Substitutions in a minibinder against a clostridial DUF5348 protein

The target was a DUF5348 domain-containing protein from Clostridia.

Target sequence: MDYQAKLMEHLQIIVGKRLDAINLACEMMMFSFEKYALHAQCLTRIICENDIIATTLDYQSWDGEVEGNNDEWYFVEQNRAKIVGGMVTSVNINSLHDVVIILDNGIKIELFVKNGYHHFDDEHEQWVFFKRHDHSHPFITVYNKTVDIAIEW

Starting minibinder sequence: MSEADLLVKDYKQALESPGPAPTEEEEKEVERKKDEAVREYLALKDLGEKRKHVEKEKKIIKEIIKARFRR

Predicted structure:
Amino acid sequence: MDYQAKLMEHLQIIVGKRLDAINLACEMMMFSFEKYALHAQCLTRIICENDIIATTLDYQSWDGEVEGNNDEWYFVEQNRAKIVGGMVTSVNINSLHDVVIILDNGIKIELFVKNGYHHFDDEHEQWVFFKRHDHSHPFITVYNKTVDIAIEW
Amino acid sequence: MSEADLLVKDYKQALESPGPAPTEEEEKEVERKKDEAVREYLALKDLGEKRKHVEKEKKIIKEIIKARFRR
Repeated sequence: MDYQAKLMEHLQIIVGKRLDAINLACEMMMFSFEKYALHAQCLTRIICENDIIATTLDYQSWDGEVEGNNDEWYFVEQNRAKIVGGMVTSVNINSLHDVVIILDNGIKIELFVKNGYHHFDDEHEQWVFFKRHDHSHPFITVYNKTVDIAIEW
Repeated sequence: MSEADLLVKDYKQALESPGPAPTEEEEKEVERKKDEAVREYLALKDLGEKRKHVEKEKKIIKEIIKARFRR
């Protein structure tokens, strides 16, 4: 089944919504578009104009000794004011289920779907999309090869 | 500083992530899971087993975060 068009249709609801919060924990980037949540465990980067300003890989820089040298928090903390408050002007999804979100403040958010792990039986969650506190809206889970759209959750 | 200190911080993030405020029961359960995760980490001697333990705990923490949204 071709999920690209269906995912595009579902995610269009955030066009015109503001990104009002961003957090990063355990290499998972969490975006709040008003009532909607996008959580990304895949390779994700945030671009301001032409500069990469935060990624889900920033954790890899940590020296293991000084908490403040863990770039997982540093770059999001330093750039939060540039990111939060932008209004979504477009959302695009390709055939690999990568997501590109453009904000009106010069911010671009890119989610890149990666492989699963060859030694695990289950597919690996790449990103999820849902409406907070409203179980009448589908809960979307994108895995490395499949998509689940749960009507009851 | 060790990966045990990172586990502490990641567990604290489970309570501070965006979403509904944690209940008192959720806070107590996160604190208990954090203490257990650190104890287990420190009891392991093999670096490979320590790494596997940390990855397992990250999955647990992500599920704790997501569970608060599902309430």

Nothing was measured here: every structure and outcome came from computational prediction.

1. The binder substitutions p.Lys58Tyr, p.Ile61Arg and p.Lys62Leu were together predicted to weaken binding, so the starting design remained the incumbent, the best design so far. All three original residues, in helix 3, had rested against target Cys26. Lys58 had also formed a salt bridge with target Glu27, while Lys62 touched target Met28 and hydrogen-bonded to target Gln41. The variant could not be placed reliably on the target, and no single substitution could be blamed.

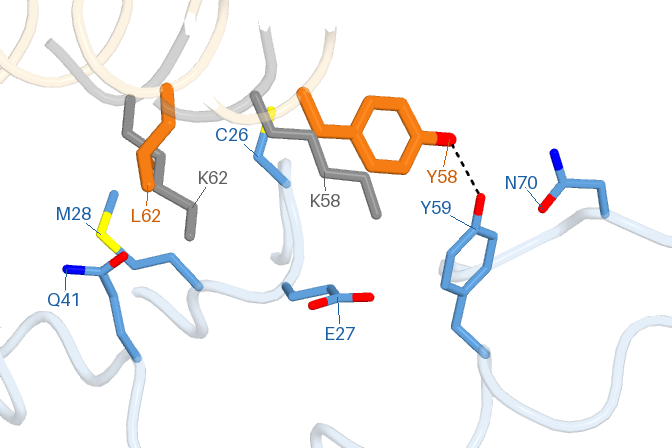
Binder p.Lys62Leu and p.Lys58Tyr, with old side chains in gray and new ones in orange, near target Cys26, Glu27, Met28 and Gln41 in blue. In every panel, a dashed line is a polar contact in that particular model; the discussion ignores those that don't recur across predictions.

2. With p.Lys58Asn alone, the modelled interaction got weaker, and the incumbent stayed. Short, neutral asparagine cannot reproduce the lysine's salt bridge to target Glu27 and may also miss target Cys26. This explanation was only an inference, because the variant's binding geometry was uncertain.

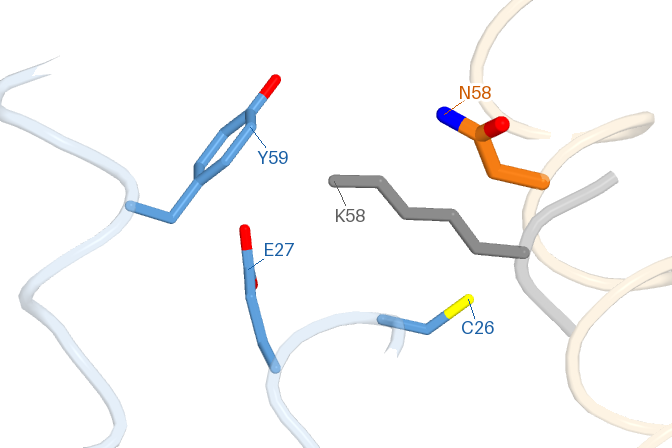
Binder p.Lys58Asn, superimposed on the earlier design's pose, with target Cys26, Glu27 and Tyr59.

3. The variant carrying p.Lys9Arg and p.Pro20Asp scored above the incumbent and replaced it. In helix 1, binder residue 9 switched its salt bridge from target Glu67 to Asp71. In the following loop, Asp20 kept proline's contact with target His133 and added a hydrogen bond that a proline side chain cannot make. The backbone of binder Arg71 also bonded to that histidine, while binder Met1 left target Trp62. Either substitution, or both, could have supplied the gain.

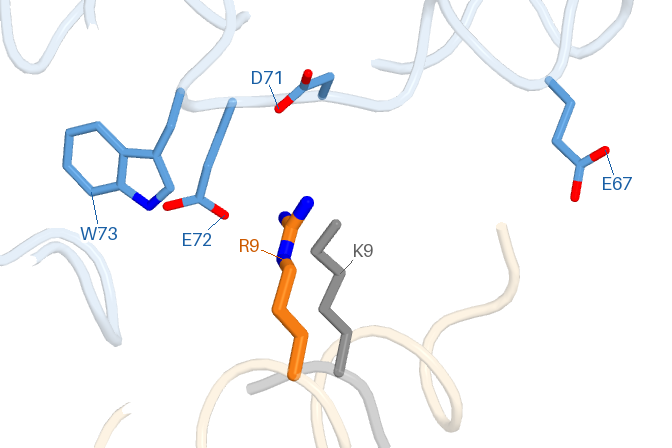
Binder p.Lys9Arg beside target Glu67, Asp71, Glu72 and Trp73.

4. The substitution p.Phe69Ile was predicted to strengthen binding and was carried forward. Near the end of helix 3, phenylalanine had lain against target His39, Phe130 and Arg132, with its backbone bonded to target His133. Isoleucine kept His39 and Phe130 and exchanged the others for target Phe139 and Trp153, suggesting that a compact, branched hydrocarbon suited this aromatic patch. Elsewhere, binder Arg70 and Arg71 lost backbone hydrogen bonds to the target, while binder Gln13 gained a hydrogen bond to target Asn23.

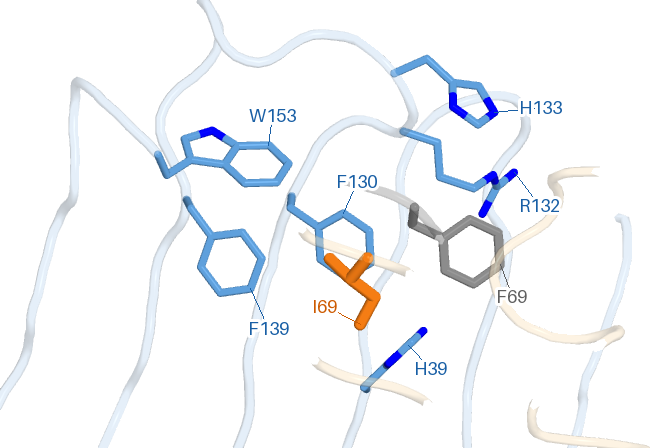
Binder p.Phe69Ile among target His39, Phe130, Arg132, His133, Phe139 and Trp153.

5. After p.Asp10Glu, the modelled interaction was about as strong as before, and the incumbent stood. The longer helix 1 side chain stayed against target Cys26, hydrogen-bonded to its backbone and touched target Trp73 in place of Ala25. Its negative charge still lay near target Glu72, however, and binder Gln13 lost its packing against target Asn23. Gains and losses may have cancelled.

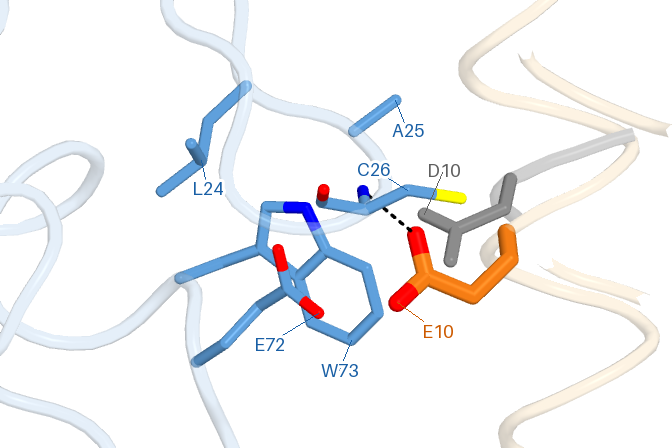
Binder p.Asp10Glu with target Ala25, Cys26, Glu72 and Trp73.

6. Combining p.Ser2Tyr, p.Leu6Lys and p.Ile65Leu gave a variant that scored about level with the incumbent and was set aside. Binder residue 2 moved from target Glu67 to Asn70. In helix 1, Lys6 traded leucine's contact with that asparagine for salt bridges to target Glu27 and Glu72. In helix 3, Leu65 only grazed target Met28 and Met30, against which isoleucine had nestled. Looser packing may have offset the new charge pairs, but their effects were not separated.

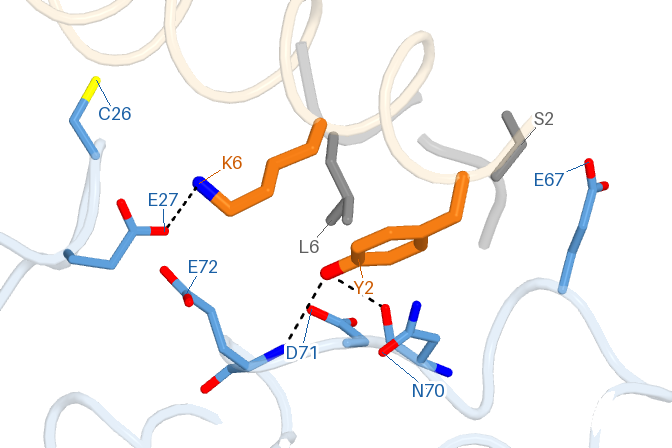
Binder p.Leu6Lys and p.Ser2Tyr near target Glu27, Glu67, Asn70 and Glu72.

7. The substitution p.Met1Asn left predicted binding essentially unchanged and was not retained. The binder's terminal methionine had shared a main-chain hydrogen bond with target Gly68, whereas asparagine found no persistent partner. That bond apparently contributed little.

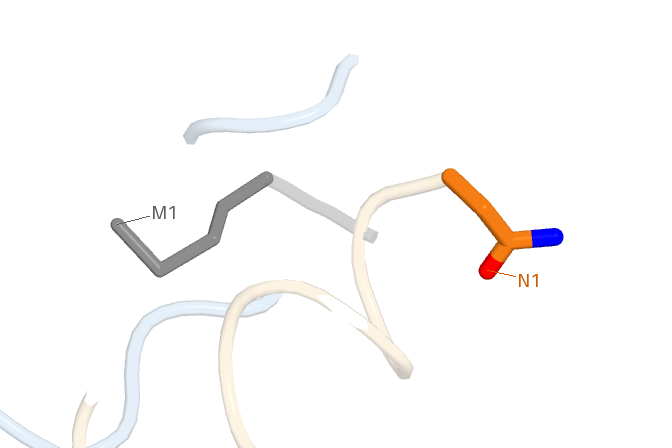
Binder p.Met1Asn, with the old binder superimposed on the new pose and no target residue near enough to draw.

8. With p.Lys62Glu, the modelled interaction got much weaker, so lysine was kept. Glutamate still hydrogen-bonded to target Gln41 but lost the lysine's packing against that residue and target Cys26. Helix 1 contacts changed too: binder Arg9 switched from target Asp71 to Glu77, and binder Gln13 lost its bond to target Asn23. Poorer packing and a reversed charge facing a rather acidic site plausibly outweighed the surviving hydrogen bond.

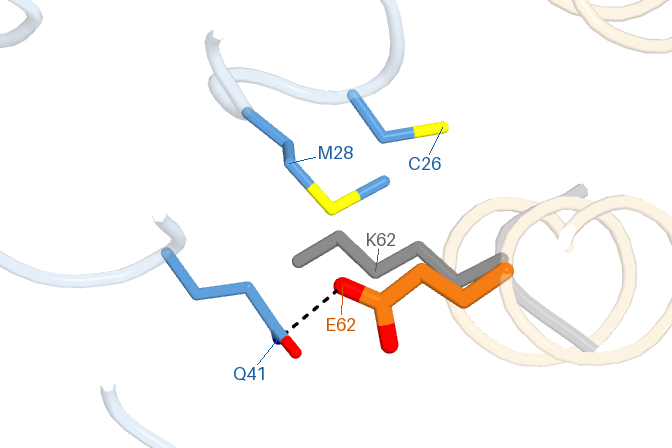
Binder p.Lys62Glu facing target Cys26, Met28 and Gln41.

9. The pair p.Ile61Tyr and p.Lys66Trp scored far below the incumbent and was discarded. In helix 3, Ile61 had touched target Cys26, and Lys66 had formed a salt bridge with target Glu125. No dependable arrangement of the complex emerged for the variant. Crowding by the aromatic rings and loss of the charge pair were both possible causes.

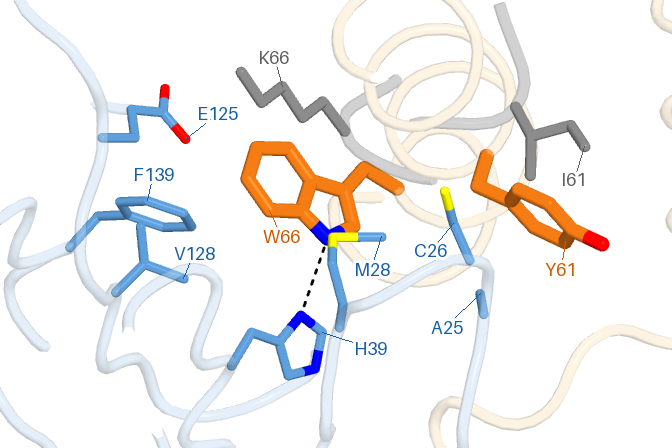
Binder p.Lys66Trp and p.Ile61Tyr with target Cys26, Met28, Glu125 and Phe139.

10. Introducing p.Ser2Asp made little difference to predicted binding, and serine stayed. Aspartate exchanged a contact with target Glu67 for contacts with target Trp62 and Asn70, bonding to the latter through its own backbone. The binder's N-terminal loop seemed able to change partners at little cost or benefit.

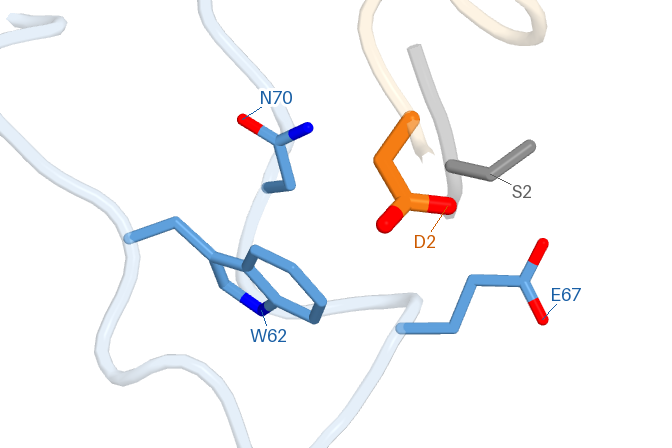
Binder p.Ser2Asp alongside target Trp62, Glu67 and Asn70.

11. The substitution p.Ile61Thr was predicted to weaken binding greatly and was rejected. Threonine still touched target Cys26, although binder Gln13 lost its hydrogen bond to target Asn23 and binder Lys58 gained packing against target Glu27. A smaller, more polar side chain may have covered the cysteine less well, but the contacts did not explain so large a loss.

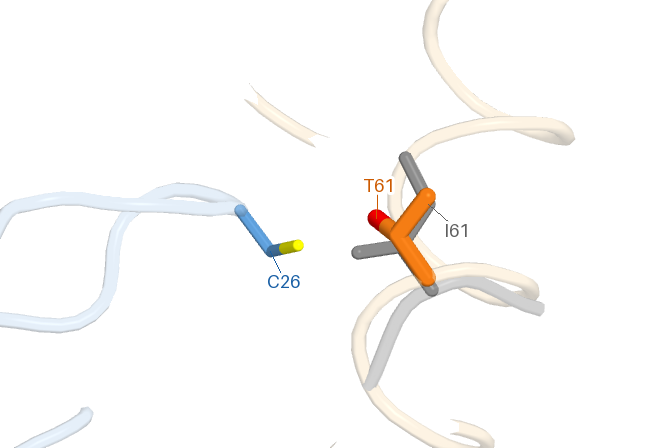
Binder p.Ile61Thr next to target Cys26.

12. The p.Lys58Val variant scored far below the incumbent and was dropped. Valine offered neither the charge that had paired with target Glu27 nor the long chain that had lain against target Cys26, and the binder's placement became uncertain. Together with the asparagine result, this suggested that the position needed reach, positive charge or both.

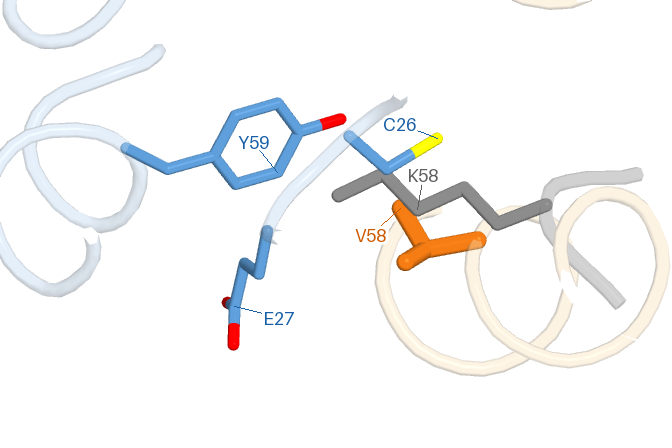
Binder p.Lys58Val near target Cys26, Glu27 and Tyr59.

13. With p.Ile69Lys, the modelled interaction got weaker, and isoleucine remained. Lysine kept contact with target His39, Phe130 and Phe139 but lost Trp153, while adding a hydrogen bond to His39 and a salt bridge to target Glu125. Binder Lys66 meanwhile lost its own bridge to that glutamate, and binder Gln13 its bond to target Asn23. The new charge pair thus appeared to displace an existing one while bringing a charge into an aromatic patch.

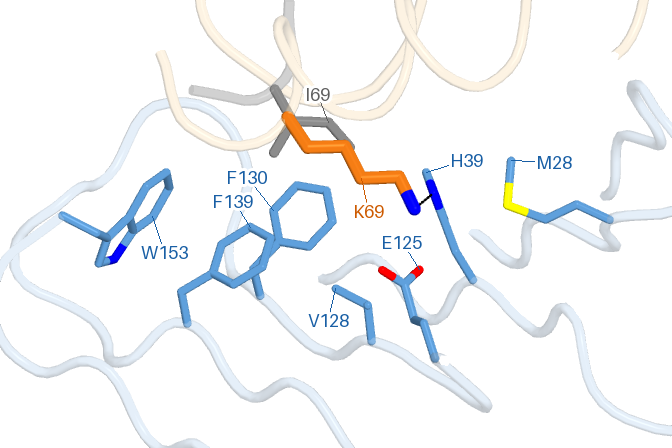
Binder p.Ile69Lys among target His39, Glu125, Phe130, Phe139 and Trp153.

14. Together, p.Lys58Leu and p.Ile65Ala were predicted to weaken binding sharply, and neither was kept. Leucine removed the binder's charge opposite target Glu27, and alanine removed most of the side chain that had met target Met28 and Met30. The complex could not be modelled with confidence. The result matched the other Lys58 replacements, leaving the cost of alanine itself unknown.

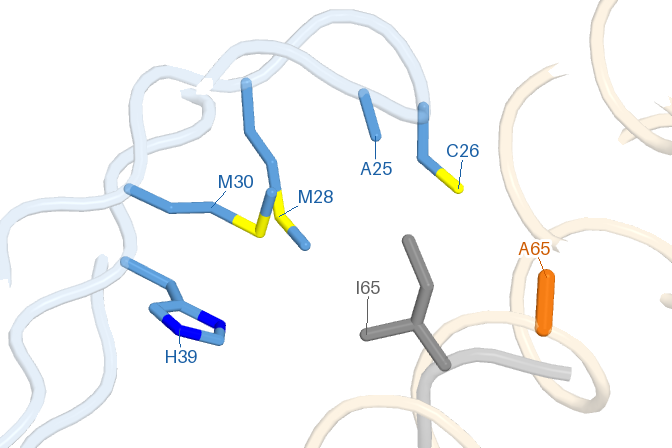
Binder p.Ile65Ala with target Met28, Met30 and His39.

15. With p.Arg70Lys, the modelled interaction got stronger, and this variant became the incumbent. At the end of helix 3, arginine had leaned on target Trp153, whereas lysine reached both Trp153 and target Phe139. Since the charge was preserved, the gain probably reflected a better fit of lysine's slender chain against the aromatic rings.

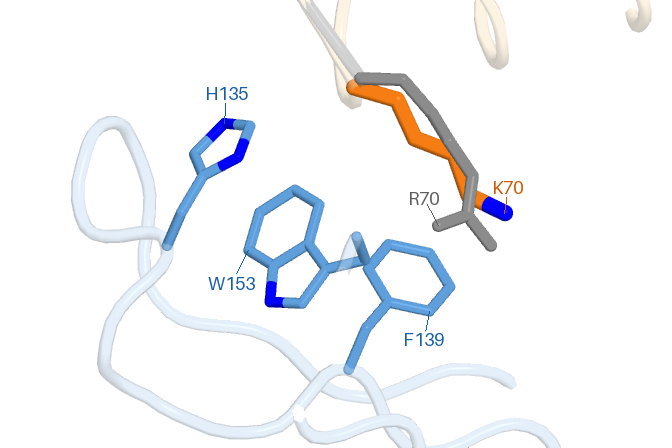
Binder p.Arg70Lys beside target His135, Phe139 and Trp153.

16. The p.Leu6Gln variant scored below the incumbent and was not adopted. Leucine in helix 1 had rested against target Asn70, while glutamine merely brushed target Asn70, Glu72 and Trp73. Glutamine may have given up packing without compensation, whereas lysine here, in variant 6, had gained salt bridges.

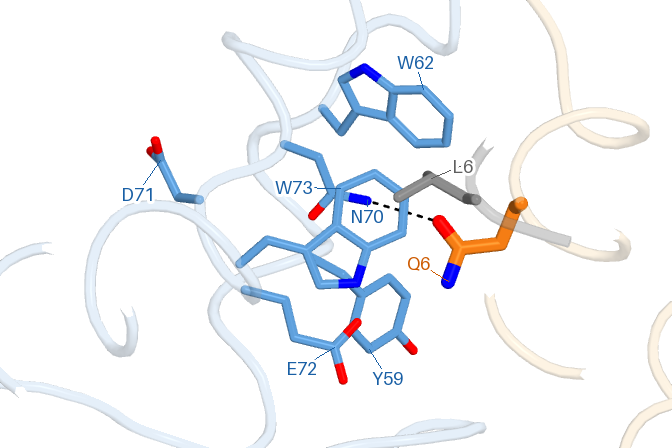
Binder p.Leu6Gln near target Asn70, Glu72 and Trp73.

17. The combination of p.Asp10Glu, p.Arg51Glu and p.Ile65Leu was predicted to strengthen binding and became the incumbent. Binder Glu10 again bonded to the backbone of target Cys26 and touched target Trp73, still close to the like charge of Glu72. In helix 3, residue 51 had no lasting target contact before or after, and Leu65 only skimmed target Met28, Met30 and His39. Binder Leu6, Arg9 and Gln13 gained interactions with target Trp73, Glu77 and Asn23, respectively, while binder Ser2, Ser17 and Asp20 lost packing. Glu10 and Leu65 had each appeared in neutral variants of an earlier incumbent, and Glu51 was never tried alone, so the gain could be assigned only to the combination.

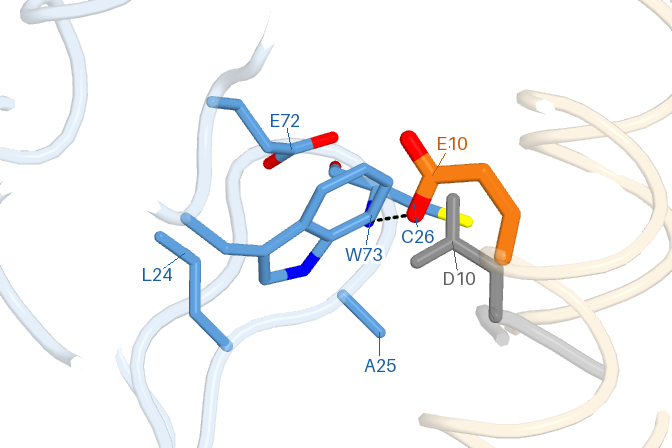
Binder p.Asp10Glu beside target Leu24, Ala25, Cys26, Glu72 and Trp73.

Variant 17 was the best design overall, scoring far above the start with a confidently predicted interface. It carried p.Lys9Arg, p.Asp10Glu, p.Pro20Asp, p.Arg51Glu, p.Ile65Leu, p.Phe69Ile and p.Arg70Lys.

Final sequence: MSEADLLVREYKQALESPGDAPTEEEEKEVERKKDEAVREYLALKDLGEKEKHVEKEKKIIKEILKARIKR

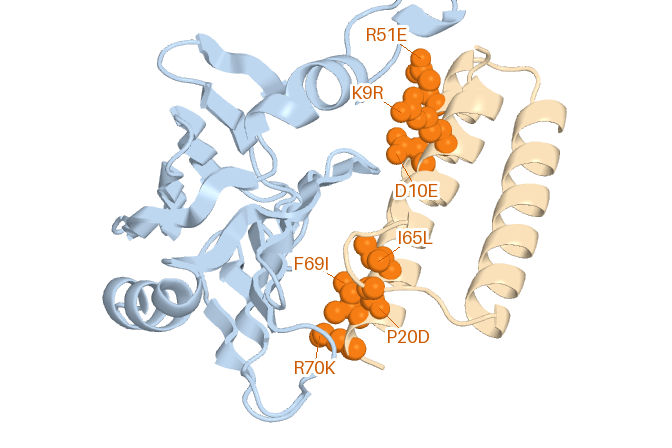
The whole final complex, with the target in pale blue, the binder in pale orange and side chains that differ from the start as orange spheres.

The predictions favored a binder whose helix 3 gathered around target Cys26, with Lys58 pairing with target Glu27, hydrophobic Ile61 covering the cysteine and Lys62 reaching target Gln41. Farther along, they favored compact, nonpolar Ile69 against target Phe130 and slender Lys70 against target Phe139 and Trp153. Binder Lys66 paired with target Glu125, though its contribution was never isolated. Helix 1 did best with Leu6, Arg9 and Glu10 around target Trp73 and its acidic neighbors, but Arg9 and Glu10, like loop residue Asp20, were favored only in combinations. The binder's first two positions tolerated change. The changes to avoid, by prediction, were uncharged residues at binder position 58, a small polar residue at 61, a negative charge at 62, lysine at 69 and glutamine at 6.